Minibinder design against a Paenibacillus UvrD-like helicase C-terminal domain-containing protein

Target sequence: MALESPNEFIVLDTFFVQGRGFVFCTTLPEEYEGKISVYNELVFDNHEKYTVIAIERARSSIGLSRNIGILIRGDLKQDKSFYYKKKFKII

Starting binder: NSEKEVKKEFKKLGKKFQEFYDIVEKKGVSEEVLKELDEKLTDKDFPSISSPEFLKMLEEIIKKHQ

In silico complex, binder last:
């Protein structure tokens, strides 16, 4: 029964965008009411940090979903697969 | 079907970011342009890089720094 806290996010997918970099995909918690802005930082439990350079929400048949993609600056310090199910905070 | 839909949504997100990069590469944007975009995108909602309003704003900022 491990649930993410309201201020924690979990990487559910990672995409490479050719020529730009990596996108971390996550689902916003139902109770999440904060904002994610360009130049916020993702901070992982292993103290890796990534700067946000773009955010996009997925769309569904009923509007904007809680599934989002976060494009970060620079390269990943680990293999893409390392990040699956890893937790991060946004500051 | 909810896992299938979530995966489909993540694929769409990847496509949206690739489209954004294609626009940026085509326009030849600089770090100065990207910094000014940050100032314009600090509103209360999530920014949308696929909207016509965003593209118009990007073009105006690029023009300013030519």
């Amino acid at each position: 029964m491990a649930l993410e806290s309201p201020n924690e996010f979990i990487v559910l997918d990672t995409f490479f965008v050719q020529g730009r970099g990596f996108v971390f995909c996550t689902t916003l918690p139902e109770e999440y009411e904060g904002k994610i802005s360009v130049y916020n930082e993702l901070v992982f439990d292993n103290h890796e940090k990534y700067t946000v350079i773009a955010i996009e929400r997925a769309r569904s048949s009923i509007g904007l979903s809680r599934n989002i993609g976060i494009l970060i600056r620079g390269d990943l310090k680990q293999d893409k697969s390392f990040y699956y199910k890893k937790k991060f905070k946004i500051i | 079907n909810s896992e299938k839909e979530v995966k489909k949504e993540f694929k769409k997100l990847g496509k949206k970011f690739q489209e954004f990069y294609d626009i940026v590469e085509k326009k030849g944007v600089s770090e100065e342009v990207l910094k000014e975009l940050d100032e314009k995108l600090t509103d209360k909602d999530f920014p949308s890089i696929s909207s016509p309003e965003f593209l118009k704003m990007l073009e105006e900022i690029i023009k300013k720094h030519q």

All structures and outcomes below were computed rather than measured.

The first trial combined Phe10Arg and Gly14Lys in the binder's first helix, and with them the binder was predicted to bind less tightly than the starting design. Both added long, positively charged side chains, one at the cost of an aromatic ring. Neither design could be placed reliably on the target, so no contacts explained the loss, and the mutations' separate effects were unknown.

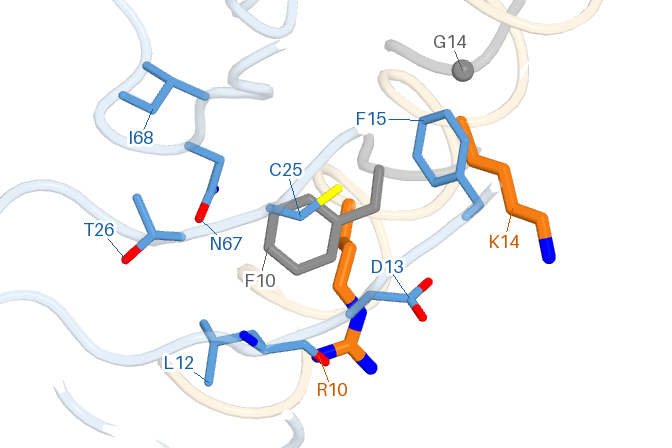
Phe10Arg and Gly14Lys near target Phe15, Cys25 and Asn67, with old side chains gray, new ones orange and target residues blue. In every panel, a dashed line is a polar contact in that particular model; the text goes by what most predictions agree on, which may be fewer bonds.

Against the running best, still the starting design, Asp38Ala with Ser48Asn won on predicted binding. The binder now settled into a defined position. Ala38, in the second helix, lay against target Tyr39, whose ring plausibly suited a methyl group better than a carboxylate. Asn48, in the loop after that helix, touched target Glu56 and hydrogen-bonded to the backbone of target Arg57. The trial could not divide the credit, and both mutations were carried forward.

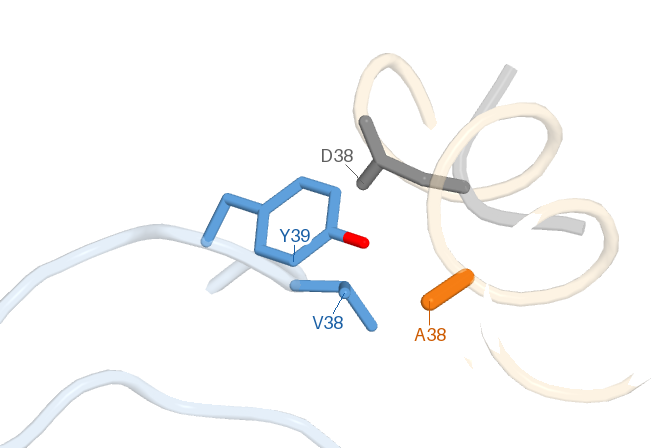
Asp38Ala beside target Val38 and Tyr39.

The outcome of Phe17Ile, in the first helix, was a large gain in predicted binding. The phenylalanine had spread across target Val23, Ala54, Ile55, Glu56, Gly69 and Leu71, whereas isoleucine sat on Val17, Val23 and Glu56. Binder Leu41 and Pro47 gained contacts around target Ser37 and Val38, while binder Lys16 lost a salt bridge to target Glu56 and an unfavorable approach to target Arg59. The smaller hydrophobic side chain may have let the whole binder seat better. Ile17 was kept.

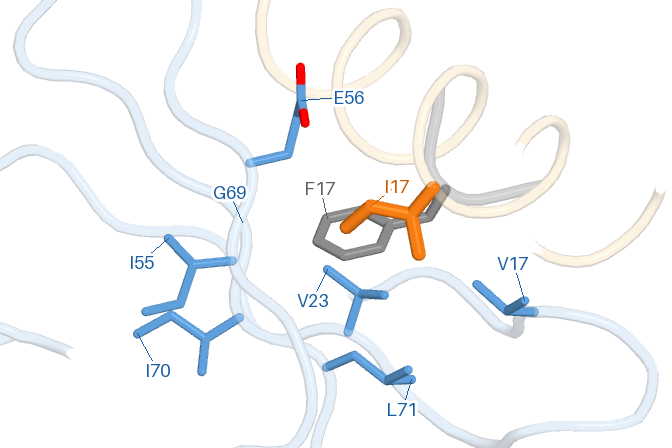
Phe17Ile among target Val17, Val23, Glu56 and Leu71.

Asn48Phe sent predicted binding sharply downward. The ring still touched target Glu56 and Arg57 and also reached Leu64, but it could not make asparagine's hydrogen bond to the Arg57 backbone. Binder Leu41 and Thr42 also lost their backbone hydrogen bonds to target Ser37, suggesting that the rigid bulk disturbed the neighboring stretch. Asn48 stayed.

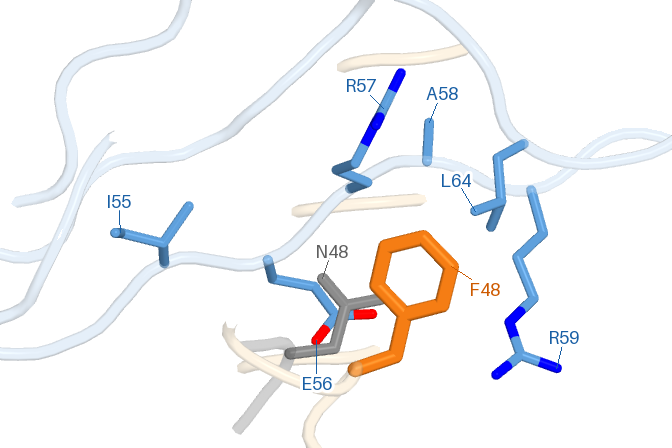
Asn48Phe near target Glu56, Arg57 and Leu64.

Predicted affinity after Val24Pro was greatly reduced. This first-helix position only grazed the target, at Arg20 before and Gly19 after. Proline lacks the amide hydrogen that a helix needs, so it probably distorted the binder. Consistent with that, binder Tyr21 left target Val17, Ala38 left target Tyr39, and Glu31 lost its salt bridge to target Arg20. The mutation was dropped.

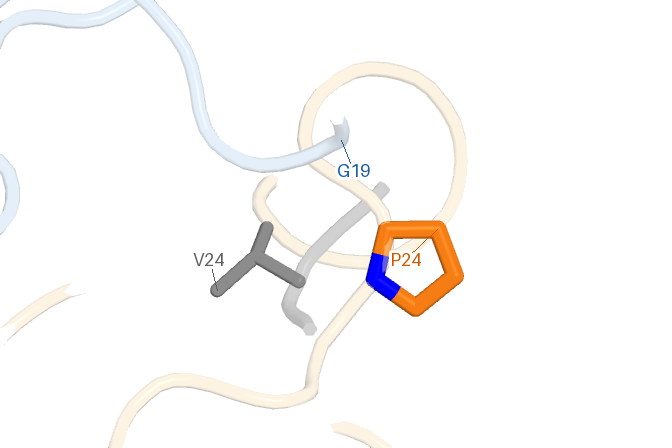
Val24Pro near target Gly19, with the old binder laid onto the new pose.

With Asn1Gln, the binder was predicted to bind more tightly. Asparagine at the N-terminus had made no lasting contact, while glutamine hydrogen-bonded to target Asn67, probably because its extra methylene brought the amide within reach. Binder Leu13 also moved from target Arg57 and Ala58 onto Gly69. Gln1 joined the running best.

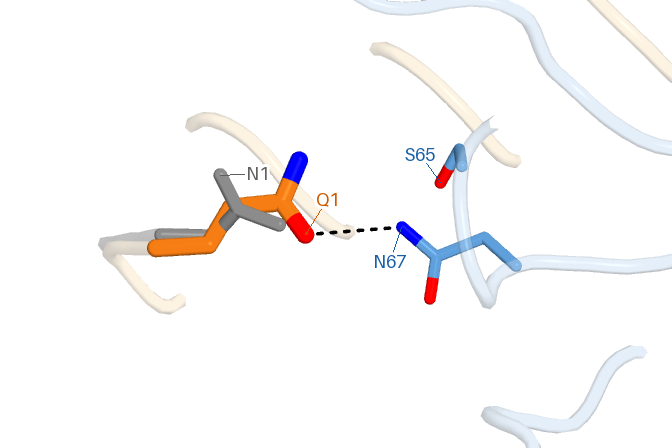
Asn1Gln near target Ser65 and Asn67.

Against the running best, Lys16Gly lost heavily on predicted binding. The lysine had rested on target Glu56 from the first helix, and glycine offered nothing in its place. Binder Lys11 also came away from target Phe15, and Tyr21 from target Val17. Both the missing side chain and glycine's tendency to loosen helices may have contributed. Lys16 was retained.

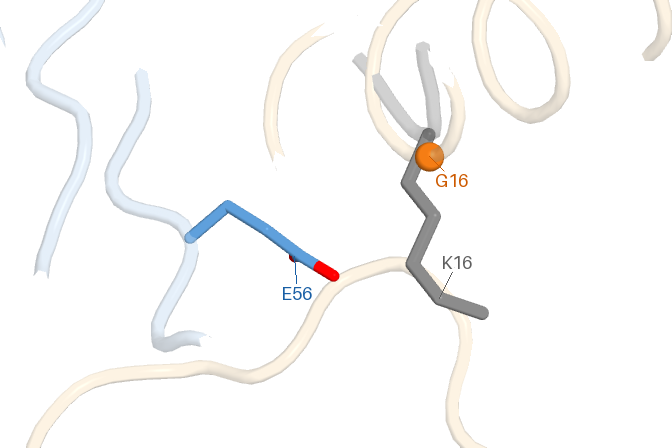
Lys16Gly beside target Glu56.

The outcome of Leu13Pro was a large loss of predicted binding. Leucine had packed against target Glu56, Ile68 and Gly69, and with proline the binder no longer had a dependable placement. The mutation removed a hydrophobic contact and probably kinked the first helix in the middle of its binding face. It was discarded.

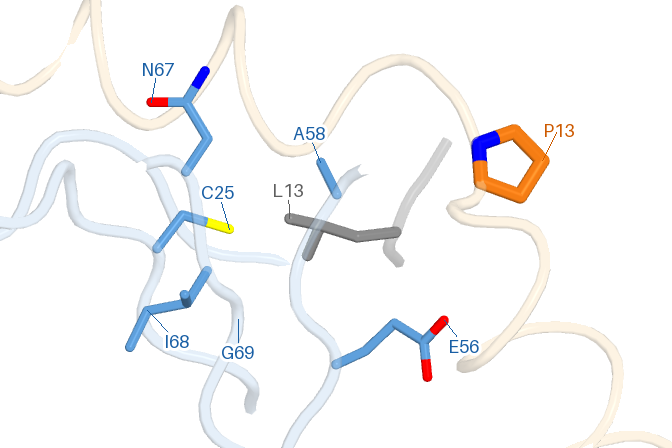
Leu13Pro near target Glu56, Ile68 and Gly69, with the variant laid onto the earlier design's pose.

Leu41Asn, in the second helix, moved predicted binding downward. The backbone hydrogen bond to target Ser37 survived, but leucine's contact with target Val38 did not, and binder Pro47 slipped off Ser37. A polar amide was presumably a poorer partner for valine's methyl groups. The running best kept Leu41.

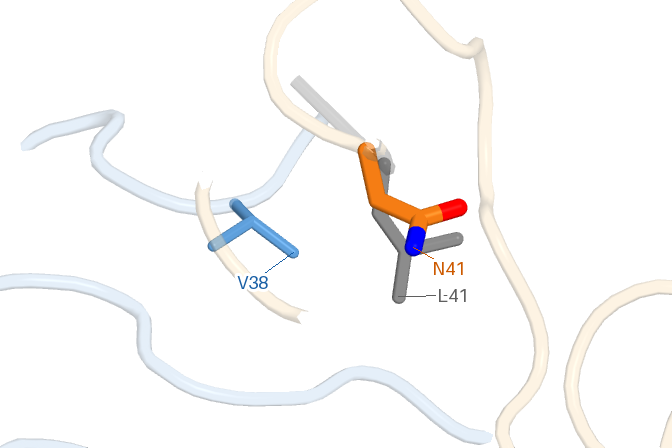
Leu41Asn beside target Val38.

Predicted affinity after Glu9Leu was much reduced. From the first helix, the glutamate had lain against target Ala58 and hydrogen-bonded to target Ser65 and Asn67. Leucine's side chain cannot accept hydrogen bonds, and the variant could not be positioned with confidence, which suggested that this polar anchor helped to locate the helix. Glu9 stayed.

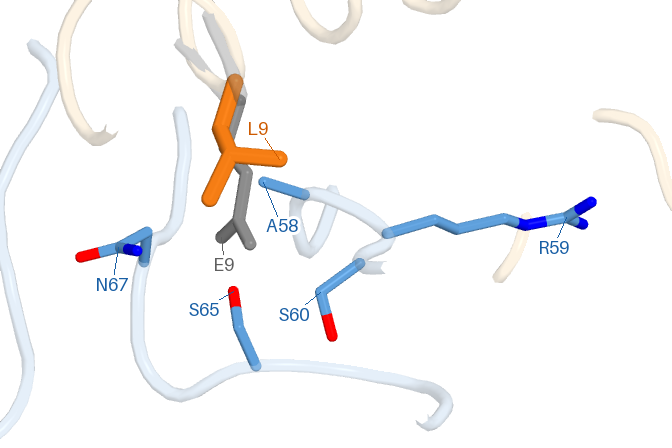
Glu9Leu near target Ala58, Ser65 and Asn67.

With Asn48Met, the binder was predicted to bind about as tightly as the running best. Methionine gave up the Glu56 contact and the Arg57 backbone hydrogen bond on the target, but lay along Arg57 and Leu64, while binder Lys16 regained its salt bridge to Glu56. The hydrogen bond was therefore apparently replaceable, and a flexible chain seemed to fit where phenylalanine's ring had not. With no gain, Asn48 remained.

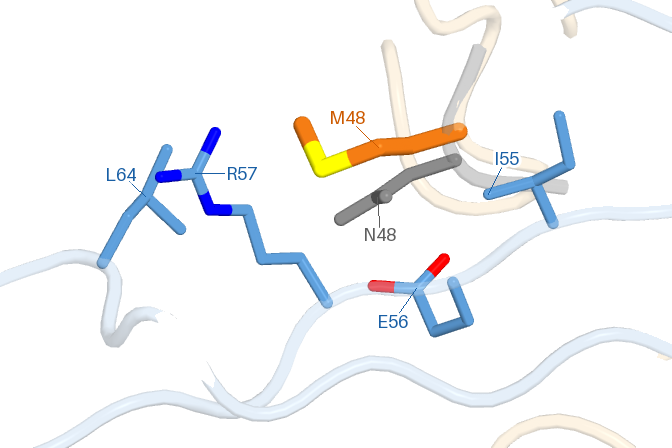
Asn48Met near target Glu56, Arg57 and Leu64.

Against the running best, Asn48Ser lost by a wide margin on predicted binding. Restoring the original serine left this position without a stable contact, and binder Leu41 and Thr42 lost contacts with target Ser37, Val38 and Tyr39. Serine was probably too short to reach target Arg57 as asparagine and methionine did. This reversal supported a contribution from Asn48 itself, which was retained.

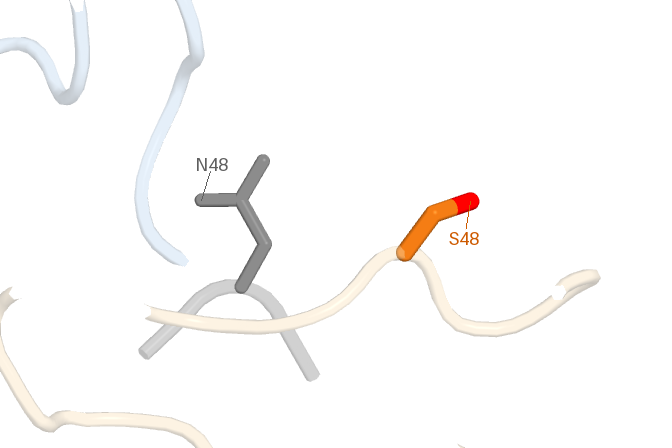
Asn48Ser, with the old binder laid onto the new pose and no target residue close enough to be drawn.

The outcome of Gln18Asn together with Ile49Lys was a steep fall in predicted binding. In the first helix, binder Gln18 had touched target Val17 and hydrogen-bonded to the backbone of target Gln18; the shorter asparagine bonded to target Arg20 instead. In the loop, Ile49 had packed on target Ala54 and made backbone hydrogen bonds with target Ile55 and Glu56, all of which lysine traded for a salt bridge to Glu56. The binder shifted, and its Phe10 and Lys11 left target Phe15. The new polar contacts seemed poor compensation, though neither mutation could be blamed alone. Both were dropped.

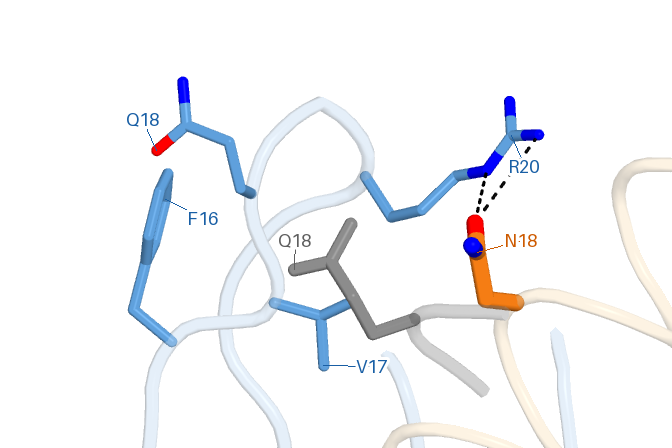
Gln18Asn near target Val17, Gln18 and Arg20.

Gln1Met with Leu13Phe drove predicted binding far downward. Methionine only brushed target Asn67, where glutamine had hydrogen-bonded. Phe13 kept leucine's partners and added target Arg57, Ala58 and Asn67, but binder Phe10 and Lys11 lost target Phe15, and Ile17 lost target Val17. The larger ring may have levered the helix away, although its effect could not be separated from that of Met1. Neither was kept.

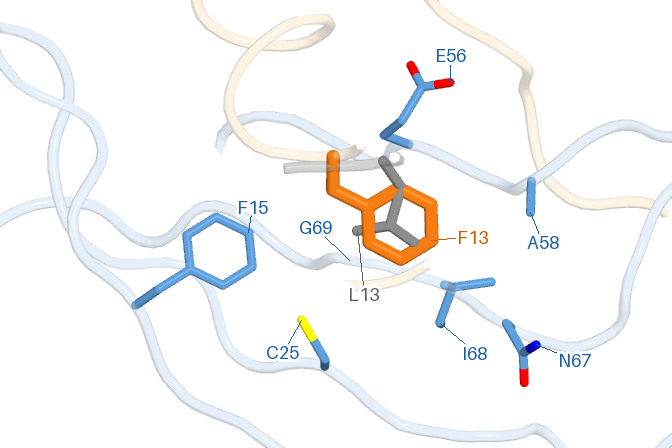
Leu13Phe among target Glu56, Ala58, Asn67, Ile68 and Gly69.

Predicted affinity after Lys44Glu was sharply reduced. This loop residue made the same backbone hydrogen bond to target Ser37 before and after, so its own contacts did not explain the result. Farther away, binder Tyr21 lost target Val17 and Leu13 moved off target Gly69, but both had also happened with the tolerated Asn48Met. The charge reversal, next to binder Asp43 and Asp45, may have unsettled the loop. Lys44 stayed.

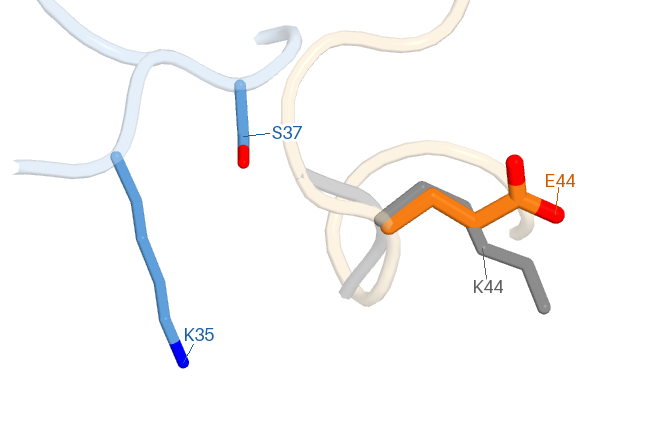
Lys44Glu near target Lys35 and Ser37.

With Lys16Tyr, the binder was predicted to bind far less tightly. Despite its size, tyrosine made no persistent contact in place of lysine's packing on target Glu56. Taken with the glycine result, this suggested that the position favored a long, flexible, positive side chain beside that acidic residue, even without a steady salt bridge. The mutation was discarded.

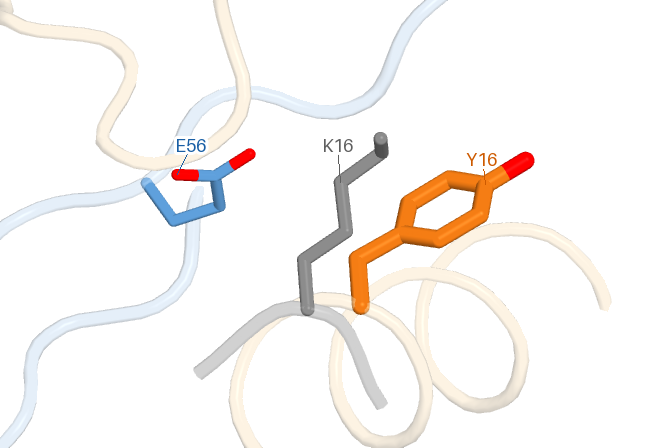
Lys16Tyr beside target Glu56.

Against the running best, Glu31Pro lost badly on predicted binding. The glutamate, near the start of the second helix, had formed a salt bridge with target Arg20, and the proline variant had no reliable placement. The lost charge pair was a likely cause, though proline could also have altered the backbone. Glu31 was retained.

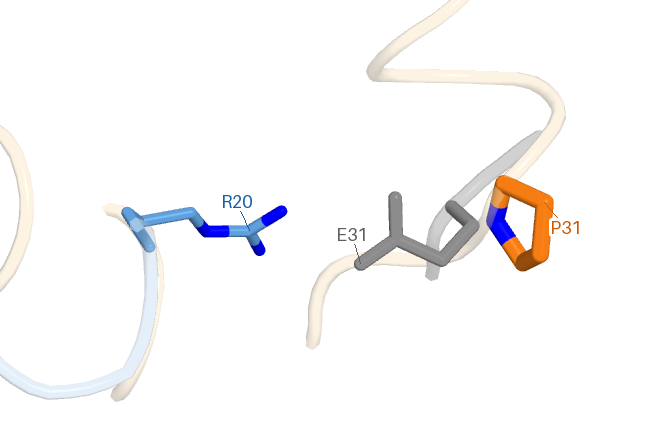
Glu31Pro near target Arg20, with the variant laid onto the earlier design's pose.

The best design overall was the one produced in the sixth trial, carrying Asn1Gln, Phe17Ile, Asp38Ala and Ser48Asn. It was predicted to bind far better than the starting design, and its interface was modelled with confidence.

Final binder: QSEKEVKKEFKKLGKKIQEFYDIVEKKGVSEEVLKELAEKLTDKDFPNISSPEFLKMLEEIIKKHQ

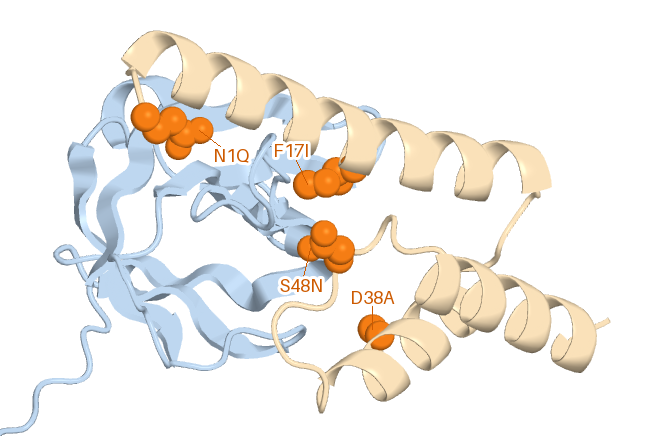
The final complex, with the target pale blue, the binder pale orange and side chains that differ from the start as orange spheres.

The predictions favored a first helix that laid well-sized hydrophobic side chains across the target's strands: Phe10 on target Phe15, Cys25 and their neighbors, Leu13 on Ile68 and Gly69, Ile17 rather than phenylalanine on Val17 and Val23, and Tyr21 on Val17 and Leu71. Around these, they favored polar side chains long enough to reach their partners: Gln1 to target Asn67, Glu9 to Ser65 and Asn67, Lys16 to Glu56, and Glu31 to Arg20.

The second helix and following loop carried the rest of the modelled interface. Binder Ala38 and Leu41 supplied nonpolar contacts to target Tyr39 and Val38, while the backbone from binder Leu41 to Ser50 hydrogen-bonded to target Lys35, Ile36, Ser37, Ile55 and Glu56, notably through Phe46 and Ile49. Binder position 48 did best with asparagine or methionine against target Arg57.

The predictions disfavored proline at binder positions 13, 24 and 31, serine or phenylalanine at 48, glycine or tyrosine at 16, leucine at 9, asparagine at 41 and glutamate at 44. Bulkier side chains that touched more of the target often fared worse when contacts elsewhere gave way, so the designs predicted to bind best were those that kept both the first helix and the loop seated.